Student: The target is a bacterial DUF4255 domain-containing protein: MIAATSRTLAELLSRELAQISQEDISFEHPRIRRSYRPGLNLYCYHVQEVELHQADSCRWFNLTFLVSVIDHTRLGEQNLLSNVFVMLSQYEQLPDTFLDCTLQGYGAVQIRVCTQAPTESSLLWTVLCAPLQSALHVTLTVPYYLPQQVTLVP

The starting minibinder is: SSLRSILKSQLFLFYAENPDLNEEEMREYFEDMVRSLEEAFRNNPFEFGDGNEISEEEFEEIISDFREFFEYFLEFLREASQ

Here is the predicted structure of the unmutated complex.
Amino acid sequence: MIAATSRTLAELLSRELAQISQEDISFEHPRIRRSYRPGLNLYCYHVQEVELHQADSCRWFNLTFLVSVIDHTRLGEQNLLSNVFVMLSQYEQLPDTFLDCTLQGYGAVQIRVCTQAPTESSLLWTVLCAPLQSALHVTLTVPYYLPQQVTLVP
Amino acid sequence: SSLRSILKSQLFLFYAENPDLNEEEMREYFEDMVRSLEEAFRNNPFEFGDGNEISEEEFEEIISDFREFFEYFLEFLREASQ
């Protein structure tokens, strides 16, 4: 689920942003900083089950990623972040061509981009044990098979 | 409420990245998170709520809920390993 969603988001970003290839995308904890070349870091920090999508054979989850940018200059970071934001804002659902095969065939995979975290901003960085950084918050709604007796949300 | 959900996600995400961890290692991670949160609250309760102060009672409810979930999560891991 998480790895498949991370690959999907990386596929979208690398194919739609001319300046970013797959090699420029990392999946590290935000405490770890890439130091000196343009790039993106995708880190899932929130997993929340949505209410059932009817009587499906799978369960649906919101996975929220911290999408952070690294560049040599602040203007370069601002420019890259803006390009990511504008591109992601064009989508409400992901075409199958970007989806990892394990995510296909269950219904529409939705995507939402926000400039603000879903919780109080200072607490988020405390929970992540990471310095404040320029980032977008990207939520994908994805399917996963999980036995009904397993509850991950109270 | 989003804070509670995000904290619970950290346990799941940590295990997903480190599936070979045993119960003792997961407990160590959990206790380290709780200690970090408690220290943050003691040092600056005003920033803990992004400019809005939370009471000691509200903070302890958050931690209690998180601890209760952790014990449930350990049971889940024991069942998944069989």

Tutor: All the structures and outcomes we discuss are computed rather than measured, so real binding may differ.

Student: Is mutating the binder's Ser2 to Asn, Ser9 to Gln and Phe76 to Trp deleterious to binding?

Tutor: Yes, it is predicted to be deleterious. Originally, Ser2 hydrogen-bonds to the backbone of target Pro118, and Phe76 rests on target Val150. Ser9, in the first helix, lies against target His46 and bonds to the Val47 backbone. The variant cannot be placed reliably, so the cause is unclear. The starting design remains our baseline.

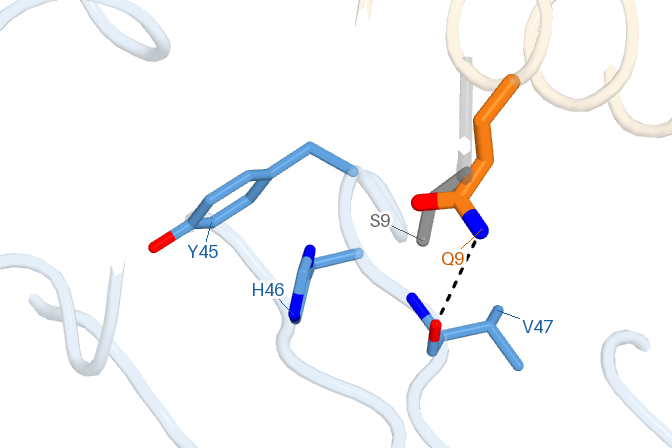
Binder Ser9 to Gln, with the old side chain gray, the new one orange, and target Tyr45, His46 and Val47 blue. Here and below, any dashes link polar atoms that lie close in one sampled model; a bond that most other predictions lack is treated as absent in the text.

Student: Does combining Leu13 to Gly, Ala40 to Val and Phe48 to Leu weaken binding?

Tutor: Yes, the prediction is much weaker, with no dependable binding position. Binder Leu13 covers target Ile2, Cys44, Tyr45 and Val47, while Phe48 meets target Leu123 and Ala40 grazes target Thr126. Glycine removes a hydrophobic side chain and tends to loosen helices, making it a plausible, unproven culprit.

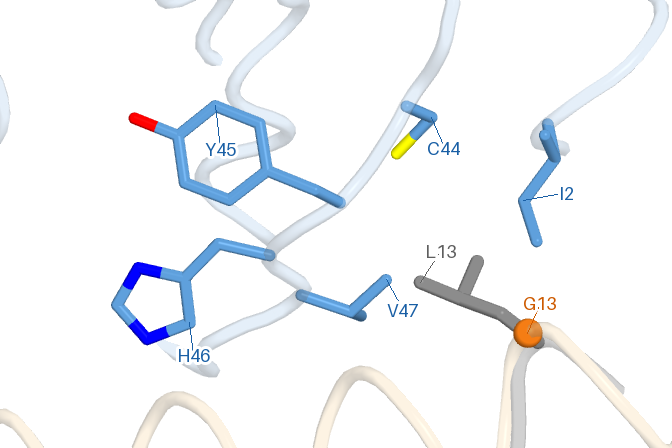
Binder Leu13 to Gly, overlaid on the earlier pose beside target Ile2, Cys44, Tyr45 and Val47.

Student: Is Gln10 to Leu, with Tyr15 to Trp and Glu47 to Ile, a gain-of-affinity change?

Tutor: No, it reduces predicted affinity. Leucine cannot reproduce Gln10's side-chain hydrogen bond to the backbone of target Tyr45. In the baseline, Tyr15 has no steady partner and Glu47 only brushes target Ser122. The variant's placement is too uncertain to show what replaces these contacts.

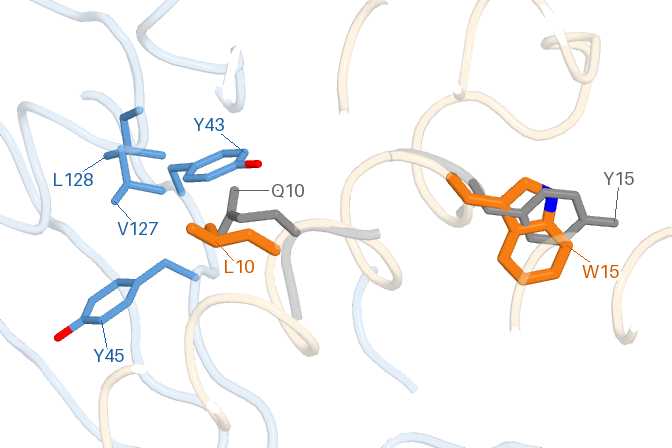
Binder Gln10 to Leu and Tyr15 to Trp, with target Tyr43, Tyr45, Val127 and Leu128.

Student: Rate Leu13 to Ile, Ala16 to Glu and Pro45 to Arg: helps, hurts, or neutral?

Tutor: Helps, according to the prediction. Ile13 keeps leucine's four target partners, and Glu16 reaches target Ile2, where alanine had no lasting contact. Binder Phe76 also picks up target Gln149, while loop position 45 remains unengaged. Glutamate's longer reach may matter, though no mutation is tested alone. All three enter the baseline.

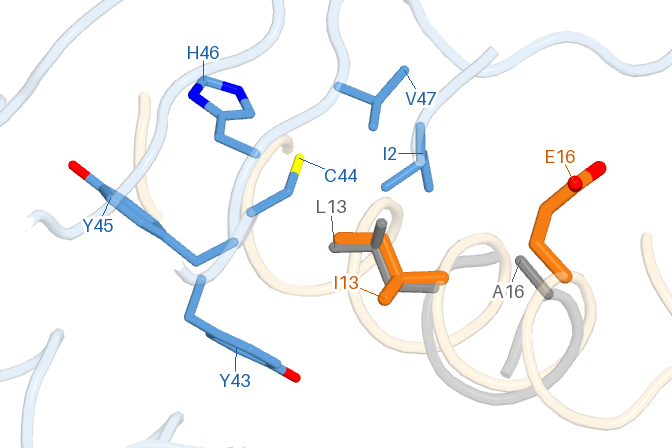
Binder Leu13 to Ile and Ala16 to Glu, with target Ile2 and Tyr43 through Val47.

Student: True or false: Ser9 to Arg with Glu16 to Asp strengthens binding.

Tutor: False; predicted binding gets far weaker, and no clear arrangement emerges. Arginine may be too large where serine approaches target His46 and the Val47 backbone. Aspartate, one carbon shorter than glutamate, may fall short of target Ile2.

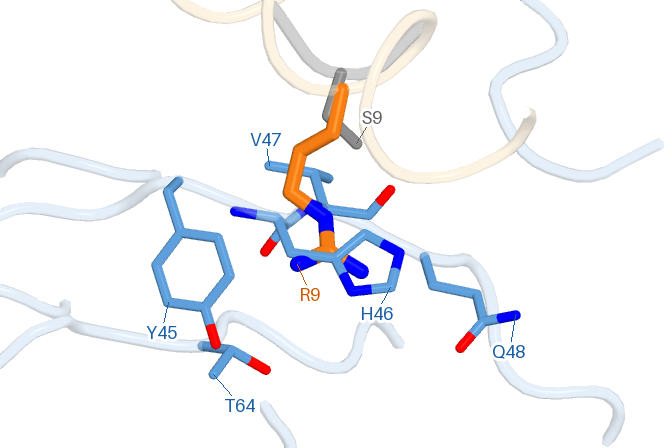
Binder Ser9 to Arg, overlaid on the earlier pose near target His46, Val47, Gln48 and Thr64.

Student: Is Ile6 to Leu with Phe76 to Ala deleterious?

Tutor: No, it is predicted to be advantageous, and both carry forward. Leu6 keeps target Tyr45 and Leu124, although it and binder Ser5 stop packing against target His46. In the third helix, Ala76 still meets target Gln149 and Val150. Binder Tyr72 adds a hydrogen bond to the target's Gln149 backbone and contact with its Thr151, while binder Ala80 reaches target Pro147. Removing the bulky ring may let the target's tail settle closer.

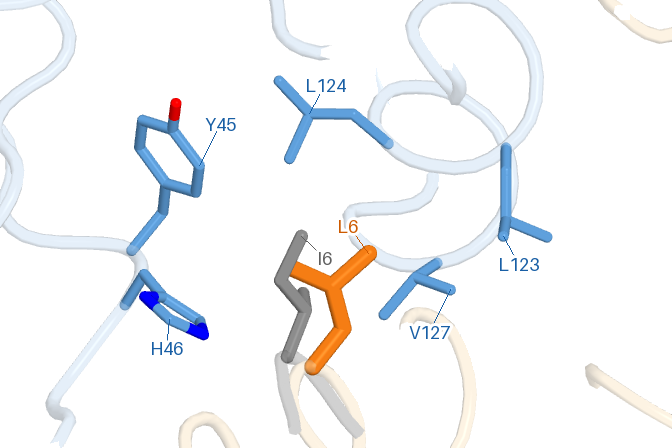
Binder Ile6 to Leu, with target Tyr45, His46, Leu124 and Val127.

Student: Do Ser5 to Asn, Ser9 to Tyr and Phe48 to Leu weaken binding?

Tutor: Yes, sharply in the prediction, leaving no trustworthy complex. In the baseline, Ser5 hydrogen-bonds to target His46, Ser9 bonds to the backbone of target Val47, and Phe48 only skims target Ser122. Enlarging both serines could disrupt a close polar fit against the strand carrying His46.

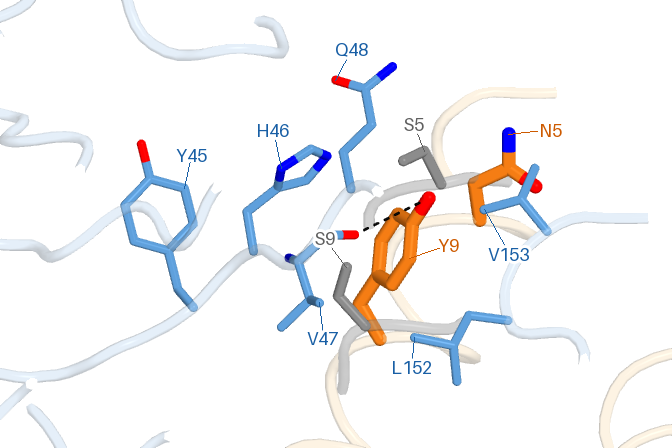
Binder Ser9 to Tyr and Ser5 to Asn, with target His46, Val47, Leu152 and Val153.

Student: Do Gln10 to Trp, Arg45 to Gln and Phe46 to Leu bring a gain of affinity?

Tutor: No, computed affinity falls. Trp10 still touches target Val127 but loses the bond to the target's Tyr45 backbone. In the binder's loop, Gln45 bonds through its backbone to target Thr126, and Leu46 retains target Leu123 and Thr126. Binder Met33 also gains target Val127. These additions apparently do not compensate, and tryptophan may fit poorly here.

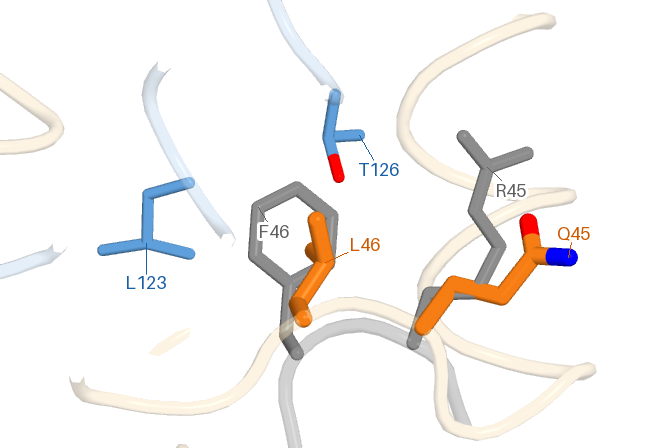
Binder Phe46 to Leu and Arg45 to Gln, with target Leu123 and Thr126.

Student: How would you rate Tyr15 to Trp, Glu17 to Leu and Tyr72 to Gln?

Tutor: They help predicted binding and join the baseline. Trp15 finds target Leu146, and Leu17 trades a glancing contact with target Tyr43 for packing against target Ile2. Gln72 gives up tyrosine's bonds to the backbone of target Gln149 and Thr151, resting on Leu152 instead. Binder Glu16 now bonds to the backbone of target Met1 and Ile2. Better coverage around the target's amino terminus plausibly outweighs the losses.

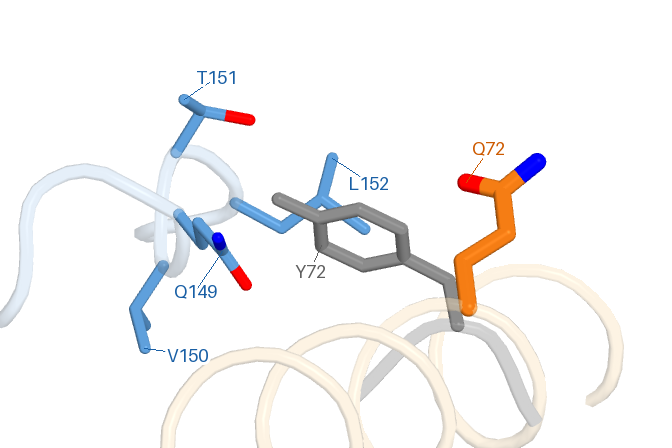
Binder Tyr72 to Gln, with target Gln149 through Leu152.

Student: True or false: Ser2 to Gln, Gln10 to Leu and Phe46 to Tyr strengthen binding.

Tutor: True, modelled binding improves, so all three are kept. Gln2 lies against target Thr119, which serine hardly reached, and bonds to the Glu120 backbone. Leu10 exchanges a hydrogen bond for hydrophobic contact with target Tyr45 and Leu128. Tyr46 lets go of target Thr126, while binder Leu17, Leu37 and Glu47 gain target Ala3, Val127 and Ser122, respectively. Leu10 and Trp15 both appeared in an earlier losing variant, so the accompanying residues matter.

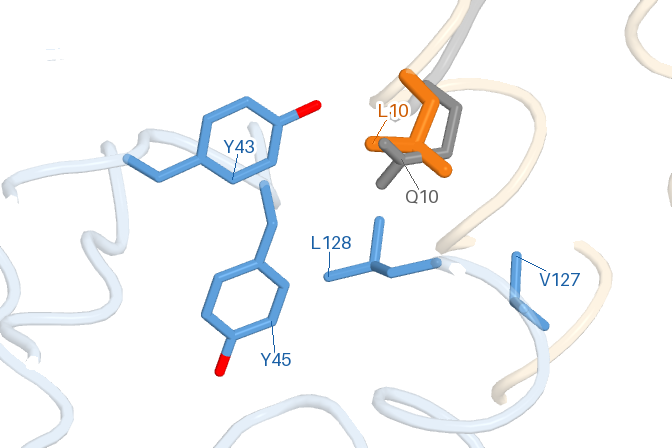
Binder Gln10 to Leu, with target Tyr43, Tyr45, Val127 and Leu128.

Student: Are Lys8 to Gln, Ile13 to Leu and Glu79 to Met deleterious?

Tutor: Yes, strongly so in the prediction. Gln8 loses target Pro154, Leu13 loses target Ile2, and Met79 loses a faint contact with target Gln149. The binder shifts, gaining contacts with target Val127 and His29 but breaking the hydrogen bonds from its own Gln2 and Ser9. Leu13 reached Ile2 in the starting design, so leucine alone may not explain this.

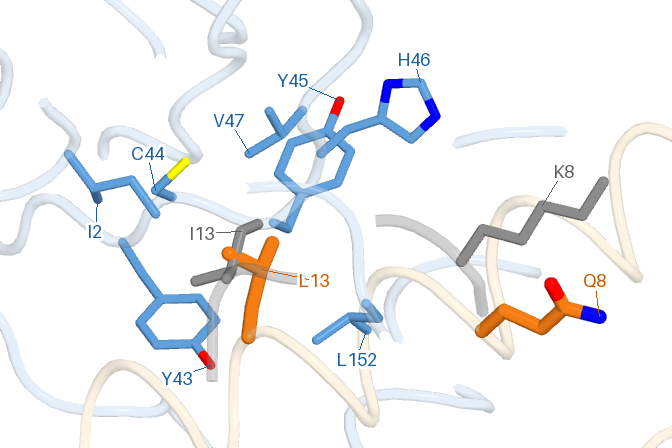
Binder Ile13 to Leu and Lys8 to Gln, with target Ile2, Tyr45, Val47 and Leu152.

Student: Do Gln2 to His, Leu3 to Val and Phe69 to Leu weaken binding?

Tutor: Yes, a large loss is expected. His2 keeps target Thr119 but not the bond to Glu120, Val3 scarcely reaches target Leu123, and Leu69 loses target Leu152. The binder moves, and its Leu10 parts from target Tyr45. The smaller hydrophobic side chains may be too short to hold the earlier fit.

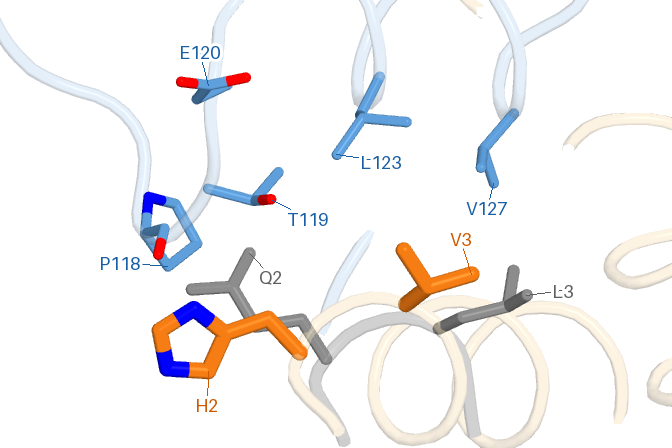
Binder Gln2 to His and Leu3 to Val, with target Thr119, Glu120, Leu123 and Val127.

Student: Is Ile62 to Val with Ala80 to Arg a gain-of-affinity pair?

Tutor: No, predicted affinity is about the same, and the baseline stands. Position 62 has no steady target contact either way. Arg80 leaves target Pro147 and merely brushes Gln148. Binder Phe12, Trp15 and Phe73 also lose contacts along the target's tail, so the contacts do not readily explain the neutral result.

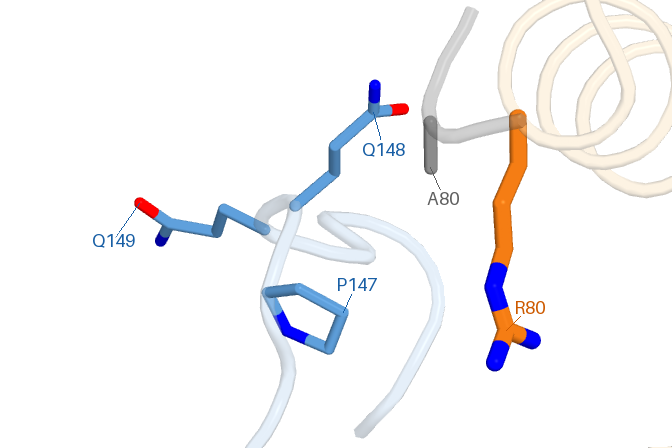
Binder Ala80 to Arg, with target Pro147, Gln148 and Gln149.

Student: Do Gln2 to Tyr, Ile13 to Met and Phe48 to Tyr help, hurt, or neither?

Tutor: They hurt predicted binding badly, leaving the binder's position unresolved. In the baseline, Gln2 bonds to target Glu120, Phe48 leans on target Thr126, and Ile13 spans target Ile2 and Cys44 through Val47. Flexible methionine may fill that patch less well than branched isoleucine, but either tyrosine could also be responsible.

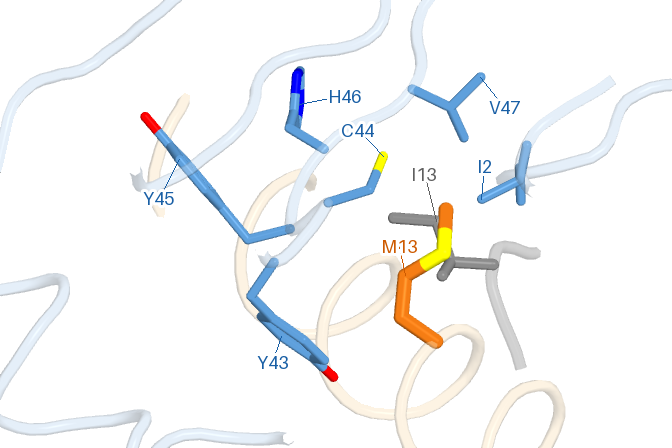
Binder Ile13 to Met, with target Ile2 and Tyr43 through Val47.

Student: True or false: Ser5 to His, Leu6 to Phe and Lys8 to Phe strengthen binding.

Tutor: False; computed binding is much weaker. His5 touches target Val153 in place of serine's hydrogen bond to target His46. Phe6 keeps target Leu124 and Val127, and Phe8 keeps target Pro154. The lost bond or crowding by the larger rings could account for the decline.

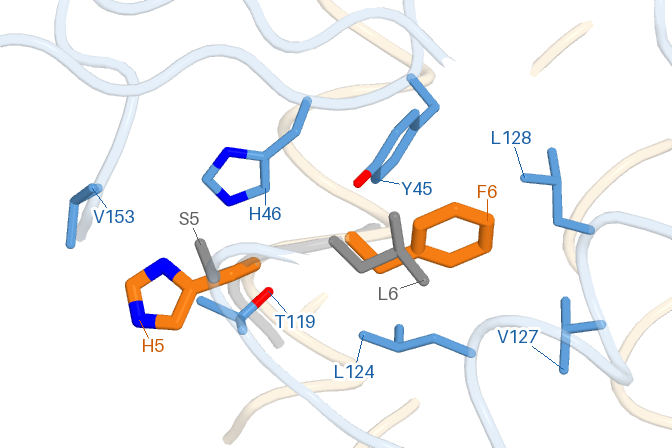
Binder Leu6 to Phe and Ser5 to His, with target His46, Leu124, Val127 and Val153.

Student: Is Glu16 to Asn with Ala76 to Glu deleterious?

Tutor: Yes, it is predicted to be highly deleterious. Asn16 still touches target Ile2 but loses glutamate's hydrogen bonds to target Tyr144 and the Met1 and Ile2 backbone. Glu76 bonds to target Thr151 instead of nestling against Gln149 and Val150. Other contacts rearrange too. Position 16 may need glutamate's length and charge, though the mutations cannot be separated.

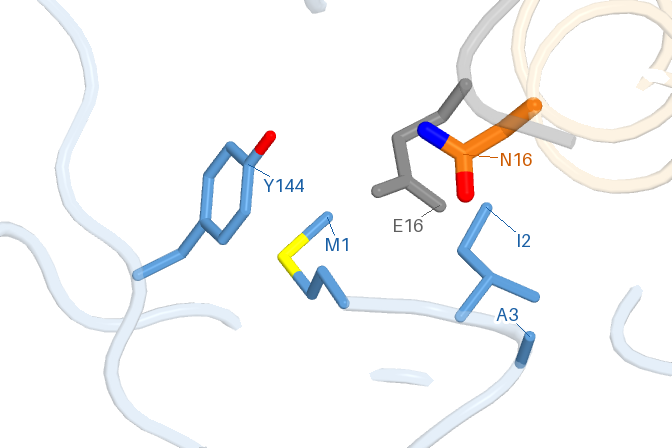
Binder Glu16 to Asn, with target Met1, Ile2, Ala3 and Tyr144.

Student: Do Leu6 to Phe, Glu16 to Ser and Ala40 to Val weaken binding?

Tutor: Yes, predicted binding drops steeply, without a reliable placement. Serine is probably too short for Glu16's hydrogen bonds, and phenylalanine may crowd target Leu124 and Val127. Ala40, in the second helix, has only marginal contact with target Thr126, so valine's role is unclear.

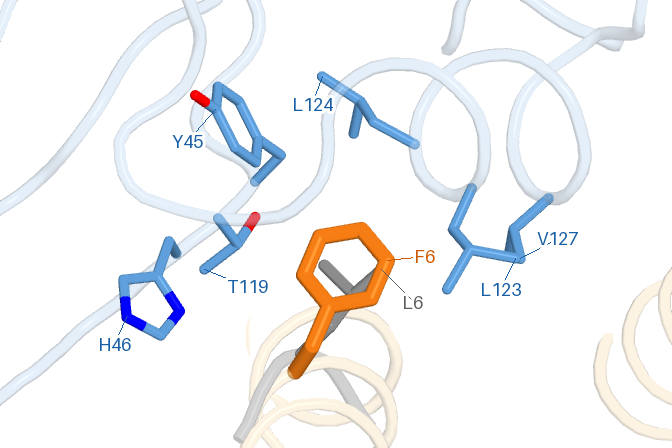
Binder Leu6 to Phe, with target Tyr45, His46, Leu124 and Val127.

Student: Which design comes out best overall?

Tutor: The baseline reached with Ser2 to Gln, Gln10 to Leu and Phe46 to Tyr, which is predicted to bind far better than the start: SQLRSLLKSLLFIFWELNPDLNEEEMREYFEDMVRSLEEAFRNNRYEFGDGNEISEEEFEEIISDFREFFEQFLEALREASQ

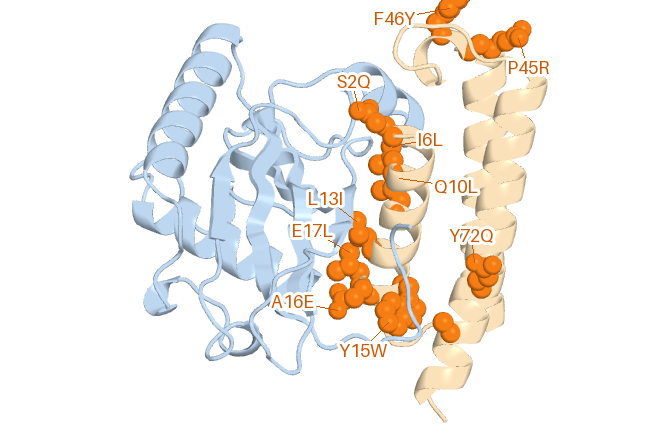
The final complex, with the target pale blue, the binder pale orange, and side chains that differ from the start as orange spheres.

Student: What does this target want from a binder?

Tutor: The predictions favor a first helix with aliphatic side chains at its center: Leu6 against target Leu124 and Val127, Leu10 against target Tyr45 and Leu128, and Ile13 across target Ile2 and Cys44 through Val47. Around these, they favor polar residues of suitable length: small Ser5 and Ser9 for target His46 and Val47, Gln2 for the backbone of target Glu120, and Glu16 for target Met1, Ile2 and Tyr144.

Hydrophobic contacts extend the modelled interface, with binder Leu3 on target Leu123 and binder Leu17 on target Ile2 and Ala3. The target's tail lies along the binder's aromatic Phe12, Trp15, Phe69 and Phe73 and its small Ala76.

The predictions argue against enlarging binder Ser5 or Ser9, putting an aromatic ring at position 6 or 10, replacing Ile13, or shortening Glu16. Since every variant combines mutations, these preferences remain inferences.